Scientist: The target is a DPANN-group 23S rRNA (pseudouridine1915-N3)-methyltransferase: MKVRVFCVGRLKEEFYREACAEYVKRLNRVEVIELRDSTPEGEAEEILKRLKDDFLVVLDETGEEKTSEGFAQFIGGRSGGITFVIGGPDGTSDKLKKRANLMMSMSKMTFPHELARLVLLEQVYRAQMINQNRKYHR

The starting design is a 78-residue minibinder: DDDDDDDDDDDDDEELRRLLRRAILKQLRKGMSRDRPLSPREIRAFRQEMEFYFGDGGDEEDEELYEEAEALLDAAAR

Here is the predicted structure of the unmutated complex.
């Protein structure tokens, strides 16, 4: 099963770049795609052109929270690909939100997009470990 | 060369958790100096996330990071 993560913008701080790279190295079948900063609508069109048959998850603070086990079941239960979107500072367009199959929240706290990317990657890694019955200290 | 030698997966997992813990702490420090203060509900939610990611296990450095994060959250609650 393949996971894609569309992220608007680049990681500005080297610490985030290094941390995200370490998770990506250990993740199975996960691709992170950085989109150029543009308008939320232009970003949405780029994502939707590339979405294909993937299940679309838009990260938003108003979205559904999942437990680690619930997230692992979500990831493992999909037979097709999953595409996550982390919007930039201007957020995601209404067009993208309406197309989303799931609006998801990682925390009630609003994370800046750099931390949101890192946390999502960790959550995917944790889900893969749960689905493989591997310990990840918890 | 043997840079591709398999390492113990448990050690790699600990390194990943340390990276995440440092990133969370770094962001919390930045958030403490930003315009919008955390609400009590956000602070409680963040404490739950910190416990999930930091946990009680780990080495002394992880405990120091956890204590610093708790102190920052306590300050934000005022």
């Amino acid at each position: 099963m393949k996971v894609r993560v569309f992220c608007v913008g680049r990681l500005k701080e080297e610490f985030y770049r290094e941390a995200c790279a370490e998770y990506v190295k250990r993740l199975n079948r996960v691709e992170v795609i950085e989109l150029r900063d543009s308008t939320p609508e232009g970003e949405a069109e780029e994502i939707l052109k590339r979405l294909k048959d993937d299940f679309l998850v838009v990260l938003d603070e108003t979205g559904e929270e999942k437990t680690s086990e619930g997230f692992a079941q979500f990831i493992g239960g999909r037979s097709g690909g999953i595409t996550f979107v982390i919007g930039g500072p201007d957020g995601t367009s209404d067009k993208l939100k309406k197309r989303a199959n799931l609006m998801m929240s990682m925390s009630k706290m609003t994370f800046p997009h750099e931390l949101a990317r890192l946390v999502l990657l960790e959550q995917v890694y944790r889900a893969q470990m749960i689905n493989q019955n591997r310990k990840y200290h918890r | 060369d043997d840079d591709d030698d398999d390492d113990d997966d448990d050690d790699d997992d600990e390194e990943l958790r340390r990276l995440l813990r440092r990133a969370i702490l770094k962001q919390l420090r930045k958030g403490m100096s930003r315009d919008r203060p955390l609400s009590p509900r956000e602070i409680r939610a963040f404490r739950q996330e910190m416990e999930f990611y930091f946990g009680d296990g780990g080495d002394e450095e992880d405990e120091e990071l956890y204590e610093e994060a708790e102190a920052l959250l306590d300050a934000a609650a005022r």

What is the site like?

Colleague: The target offers nonpolar side chains, including Phe15, Tyr16, Met109, Phe111, Leu115 and Val119, alongside polar Glu122, Gln123 and Arg126. All structures and binding outcomes here are computed, not measured.

Scientist: The first candidate has E49L and Y53L in the binder's second helix and G55V in a loop. With no reliable starting pose, the old contacts are unknown. Does it bind more or less avidly?

Colleague: More avidly, by prediction, so it becomes the baseline. Binder Leu49 settles against target Phe111, Leu115 and Val119, a greasy patch that probably suits leucine better than glutamate. The other two only graze target His137.

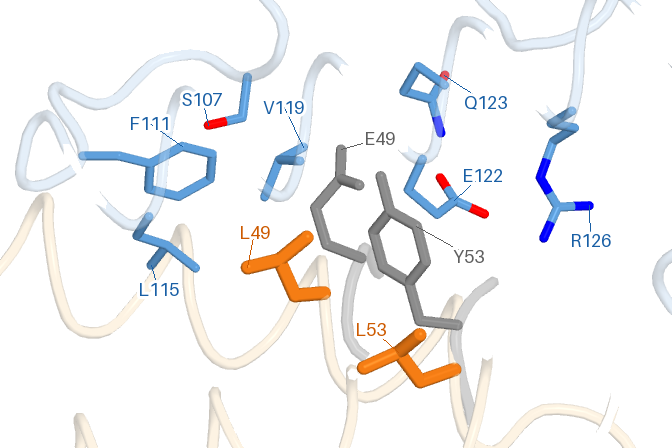
Y53L and E49L near target Phe111, Leu115 and Glu122, with old side chains gray, new ones orange and target residues blue. Only one of the repeated predictions is pictured each time, with dashes for its possible hydrogen bonds; the text goes by what most predictions agree on, which may be fewer bonds.

Scientist: In the first helix, Glu15 grazes target Arg26, Leu20 meets target Leu118 and Glu122, and Ala23 meets target Phe15 and Tyr16. Do E15D, L20I and A23S leave the target bound more firmly?

Colleague: No, far less firmly in the prediction, with no dependable pose. Isoleucine's branching or serine's polarity may spoil close packing.

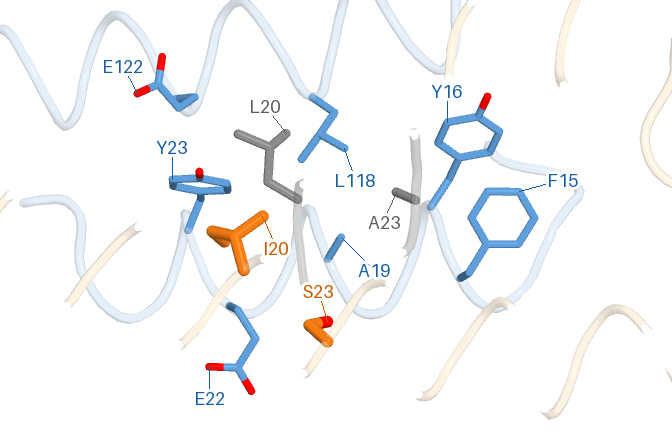
L20I and A23S near target Phe15, Tyr16 and Leu118.

Scientist: Binder Lys30, also in the first helix, forms a salt bridge with target Glu13. How do E15I and K30V affect the favourability of binding?

Colleague: It is predicted to go down. Binder Ile15 still grazes target Arg26, while Val30 finds no lasting partner, so the bridge seems lost without compensation.

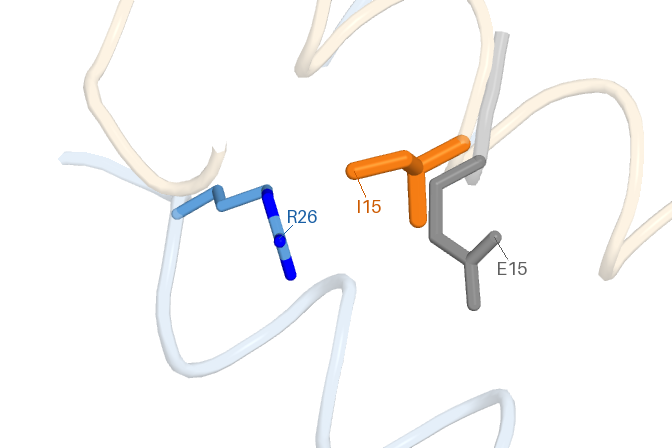
E15I beside target Arg26.

Scientist: Binder Asp12 makes a backbone hydrogen bond to target Arg26, and binder Glu42 rests on target Met109. Are D12T and E42L expected to increase affinity?

Colleague: No, a large decrease is expected. The pose becomes uncertain, leaving no contacts to explain why.

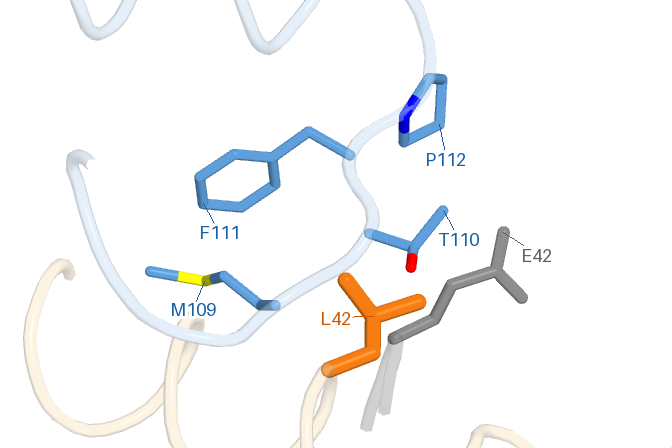
E42L near target Met109 and Phe111.

Scientist: Binder Arg17 lies against target His137. Is R17E, together with A23S, predicted to strengthen or weaken binding?

Colleague: To weaken it greatly, with no reliable pose. Both candidates containing A23S fare badly, hinting that a hydroxyl is unwelcome beside the target's aromatic rings, though neither isolates it.

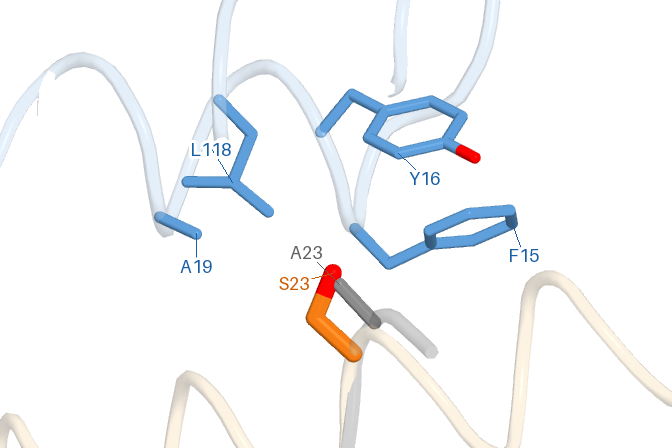
A23S, overlaid on the earlier pose, near target Phe15 and Tyr16.

Scientist: Binder Asp8 has no steady partner, Leu19 meets target Glu18, Ala19 and Glu22, Lys26 meets target Phe15, and Ala45 meets target Met109 and Phe111. Are D8E, L19M, K26V and A45Y harmful or helpful?

Colleague: Harmful, as modelled, and the pose is unresolved. Tyrosine may be too bulky for alanine's space, but any of the four could contribute.

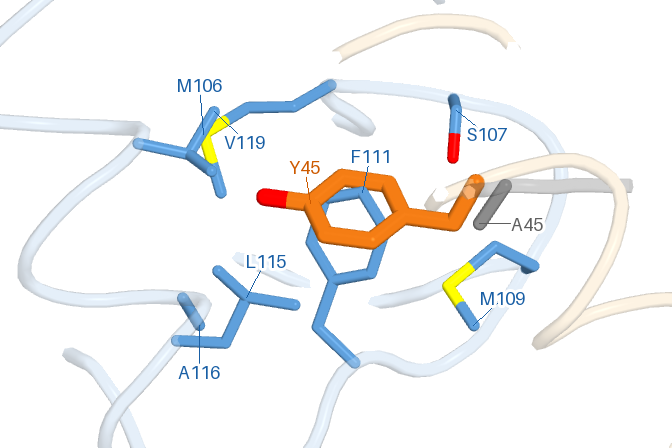
A45Y, overlaid on the earlier pose, near target Met109 and Phe111.

Scientist: In the second helix, Phe52 leans on target Arg126 and Leu53 grazes target His137. After F52Y and L53Y, is binding more or less avid?

Colleague: Far more avid, the prediction says, and this becomes the baseline. Binder Tyr52 hydrogen-bonds to target Ser68 and Gln123. The restored Tyr53 lies against target Val119 and hydrogen-bonds to Glu122 and Gln123. Tyrosine's ring and hydroxyl plausibly suit this boundary between greasy and polar surface.

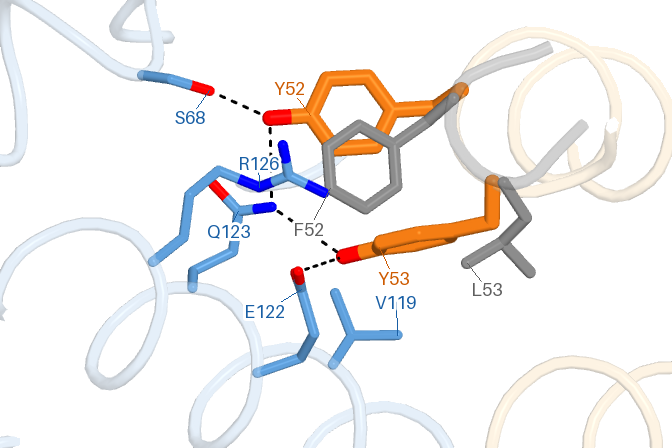
F52Y and L53Y near target Ser68, Glu122 and Gln123.

Scientist: K30M and Y53L replace the lysine paired with target Glu13 and that restored tyrosine. Is the target held more firmly?

Colleague: No, far less firmly, by prediction. Binder Met30 touches target Glu13 and Phe15, but Leu53 has no lasting contact. Losing tyrosine's hydrogen bonds is the likelier cause.

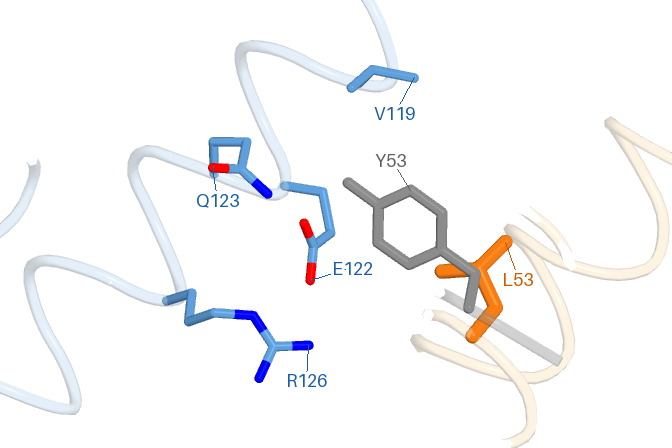
Y53L near target Val119, Glu122 and Gln123.

Scientist: K30I replaces the same lysine, and A45G the alanine against target Met109 and Phe111. What happens to the favourability of binding?

Colleague: It is computed to rise, and both join the baseline. Binder Ile30 rests on target Phe15, while Gly45 only brushes target Phe111. Nonpolar packing on the ring may outweigh the lost salt bridge, though the two mutations are not separated.

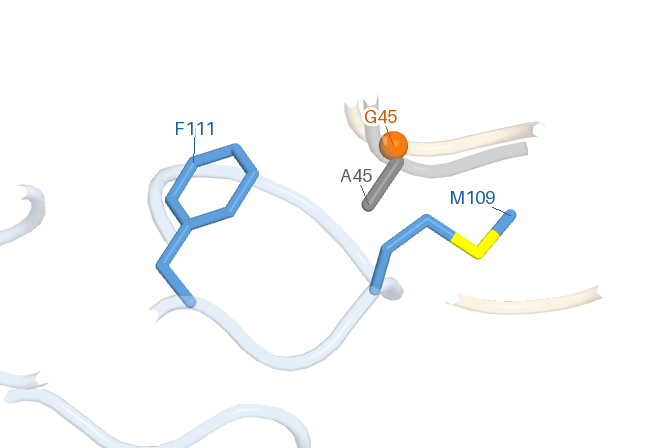
A45G near target Met109 and Phe111.

Scientist: Binder Arg44 has no steady partner, and Tyr53 still bonds to target Glu122 and Gln123. Should R44Y and Y53K increase affinity?

Colleague: No, a decrease is expected. Binder Tyr44 finds no partner either, and Lys53 bridges to target Glu122 but sits near target Arg126. Charge repulsion and the lost bond to Gln123 probably outweigh that bridge.

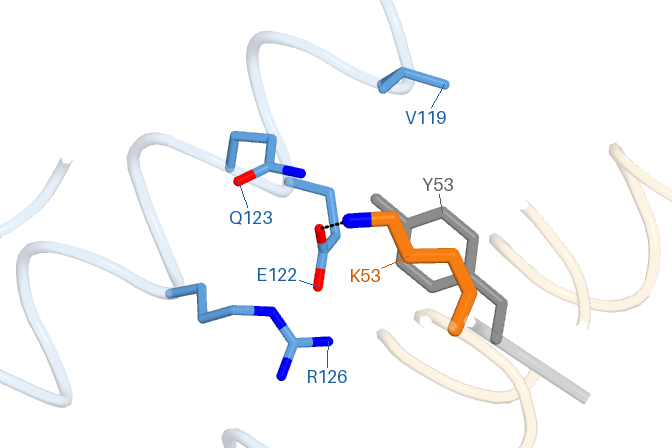
Y53K near target Glu122 and Arg126.

Scientist: Binder Asp9 lacks a stable contact, and Lys26 lies on target Phe15. Are D9E and K26E predicted to strengthen or weaken binding?

Colleague: Neither; predicted binding stays about the same, so the baseline stands. Binder Glu9 gains a salt bridge with target Arg134. Binder Glu26 still lies on Phe15, suggesting that charge matters little there.

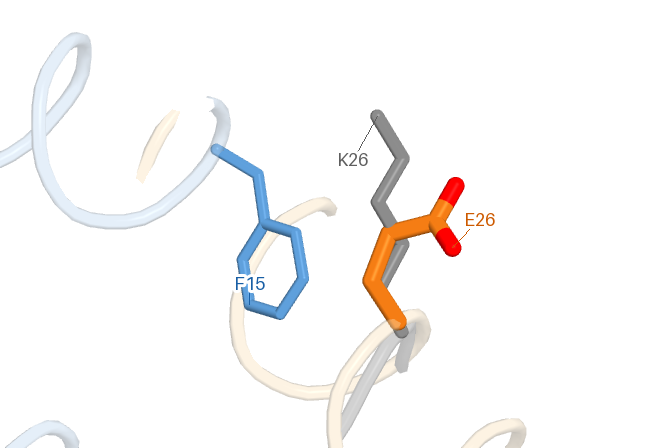
K26E beside target Phe15.

Scientist: Binder Asp12 now grazes target Arg26, and Tyr52 hydrogen-bonds to target Ser68 and Arg126. Do D12N and Y52N harm or help the complex?

Colleague: They are roughly neutral in the model, and not kept. Binder Asn12 rests on target Arg26, and Asn52 makes a backbone hydrogen bond to target Arg138. Tyr52 therefore looks replaceable.

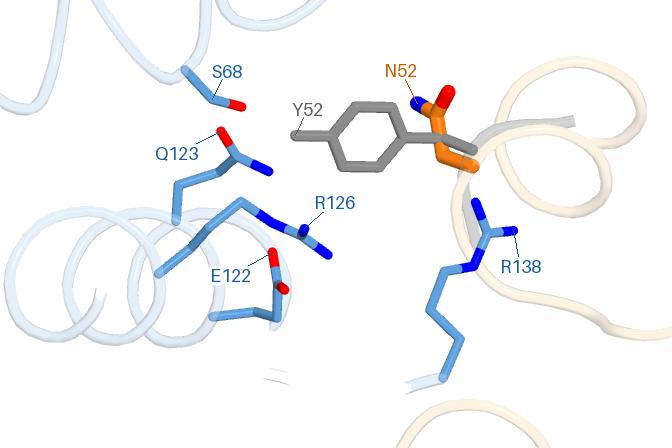
Y52N near target Ser68, Arg126 and Arg138.

Scientist: Binder Ala23 touches target Phe15, Gln27 hydrogen-bonds to target Tyr16, and Gly45 brushes target Phe111. After A23P, Q27I and G45Y, is binding more or less avid?

Colleague: Far less avid, by prediction, and in a different pose. Binder Ile27 moves onto the target's Phe111 patch, and Tyr45 reaches target Glu122 and Gln123. Proline may distort the first helix, while tyrosine may crowd the original fit.

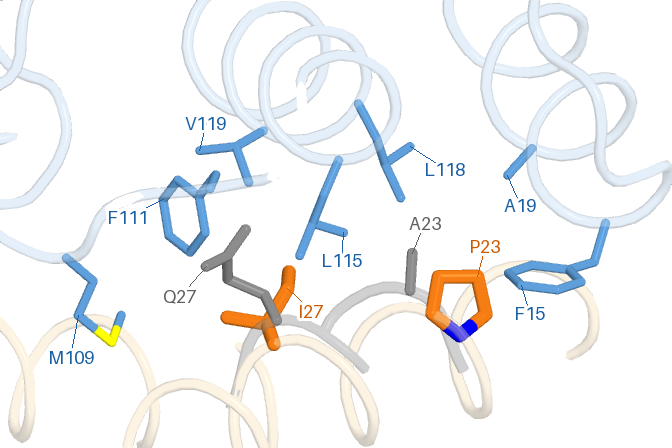
Q27I and A23P near target Phe15 and Phe111, with the old binder overlaid on the new pose.

Scientist: A23M and Y52P replace that alanine and the tyrosine bonded to target Ser68 and Arg126. Is the target bound more firmly?

Colleague: No, far less firmly, as modelled. Binder Met23 reaches target Phe15, Tyr16 and Leu118, but binder Leu16 and Leu19 lose contacts, perhaps levered away. Binder Pro52 makes a backbone hydrogen bond to target Arg126, yet probably strains its helix.

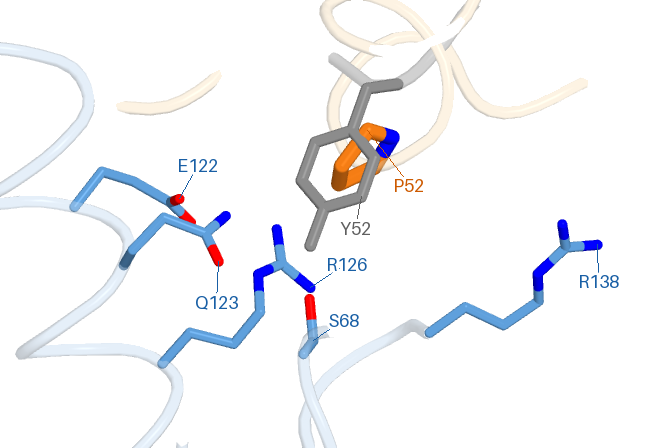
Y52P near target Ser68 and Arg126.

Scientist: Binder Lys26 meets target Phe15, and Leu49 meets target Phe111 and Leu115. How does favourability respond to K26F and L49F?

Colleague: It is predicted to fall sharply. Binder Phe26 keeps the same partner, Phe49 trades target Leu115 for Val119, and binder Ile30 and Tyr52 lose contacts. The bulky rings may displace their neighbours.

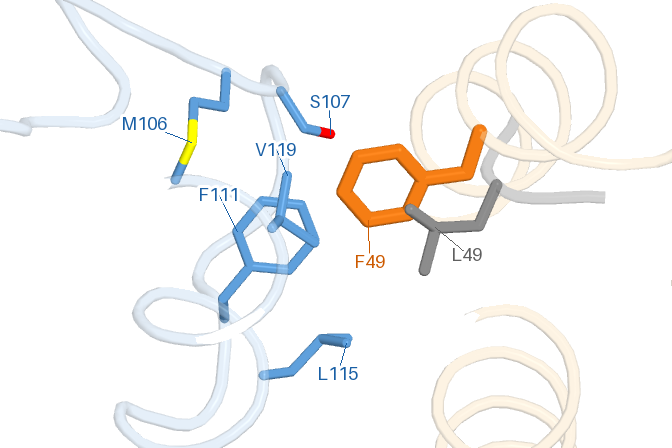
L49F near target Phe111, Leu115 and Val119.

Scientist: Binder Arg17 lies along target Tyr136 and His137, while Arg44 remains unpartnered. Are R17Q and R44S expected to raise affinity?

Colleague: No real change is expected, and the baseline stays. Binder Gln17 keeps both contacts and adds a hydrogen bond to Tyr136, while Ser44 touches target Met109. The new bond may merely replace one to water.

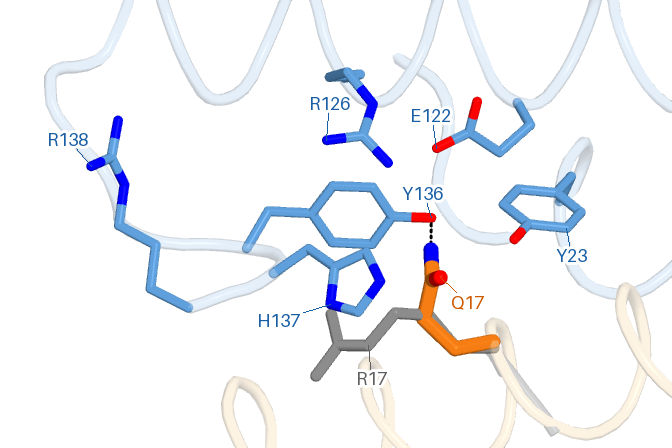
R17Q near target Tyr136 and His137.

Scientist: R17L and K26E change that same Arg17 and the lysine on target Phe15, while D1G and D56E change loop residues without steady contacts. Do the four strengthen or weaken binding?

Colleague: They are predicted to strengthen it, and all enter the baseline. Binder Leu17 rests on target Tyr136 and His137, Glu26 stays on target Phe15, and the loop residues remain free. K26E was in a neutral pair earlier, so leucine against those rings is a plausible but unproven cause.

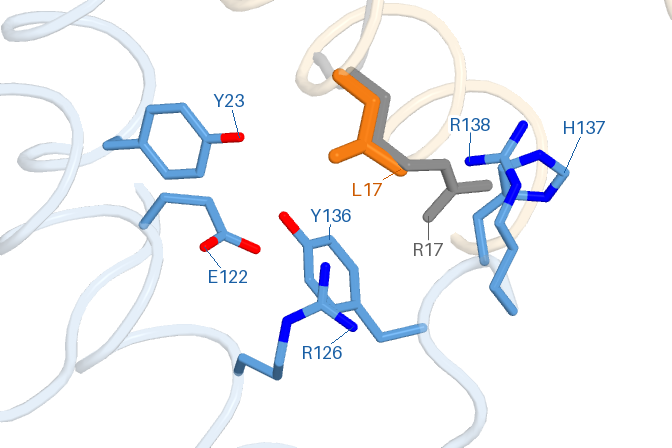
R17L near target Tyr136, His137 and Arg138.

Scientist: Binder Arg21 sits near the like-charged target Arg138, and Gln48 hydrogen-bonds to target Ser107 and touches Met109. Are R21K and Q48H harmful or helpful?

Colleague: Harmful, by prediction. Binder Lys21 has no lasting contact, and His48 keeps target Met109 but loses the Ser107 bond, which may explain the decline.

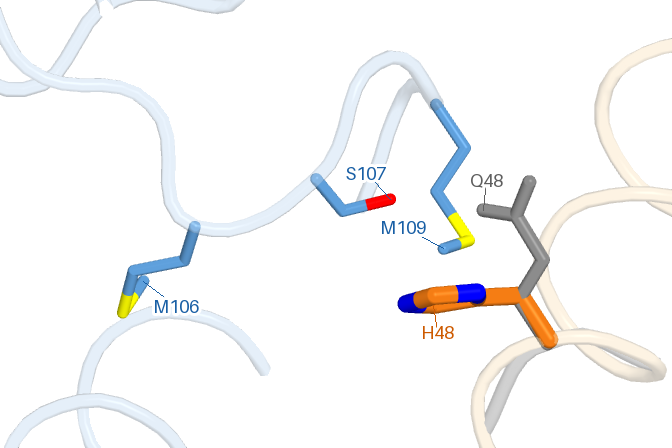
Q48H near target Ser107 and Met109.

Scientist: Binder Ile30 covers target Glu13 and Phe15, Arg41 hydrogen-bonds to the backbone of target Lys108, and Arg44 grazes target Met109. After R21H, I30S, R41Y and R44K, is binding more or less avid?

Colleague: Far less avid, the model suggests. Binder His21 and Ser30 have no steady partners, while Tyr41 rests on target Met109 and Lys44 brushes it. Losing isoleucine's packing and the bonds to target Lys108 and Ser107 probably all contribute.

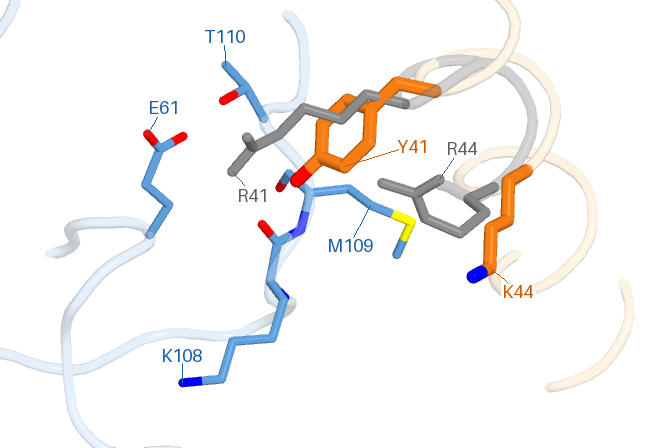
R41Y and R44K near target Lys108 and Met109.

Scientist: Which design is best overall?

Colleague: The one carrying D1G, R17L, K26E, K30I, A45G, E49L, F52Y, G55V and D56E: GDDDDDDDDDDDDEELLRLLRRAILEQLRIGMSRDRPLSPREIRGFRQLMEYYFVEGGDEEDEELYEEAEALLDAAAR

Its predicted binding is far better than the start's, with a confidently modelled interface.

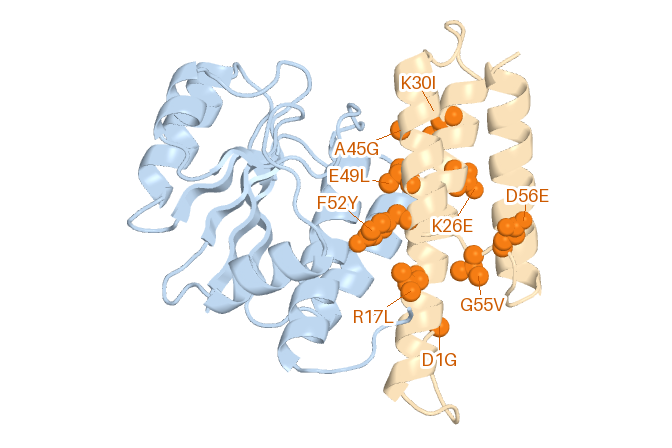
The final complex, with the target pale blue, the binder pale orange and side chains that differ from the start as orange spheres.

Scientist: What does this target want from a binder?

Colleague: The predictions favor a largely nonpolar face on the first helix: leucines at 16, 19 and 20 against the target's helices, Leu17 on target Tyr136 and His137, and a small Ala23 and nonpolar Ile30 on target Phe15. Binder Gln27 adds a hydrogen bond to target Tyr16.

On the second helix, they favor Leu49 on target Phe111 and Tyr53 bonding to target Glu122 and Gln123, with binder Arg41 and Gln48 bonding to the target's loop. Binder position 26 accepts either charge, and 52 seems to accept tyrosine or asparagine.

Because the mutations come in groups, individual blame is tentative. Still, the predictions argue against prolines in the helices, polar or larger residues at 23, aromatic bulk at 45 or 49, and giving up Tyr53.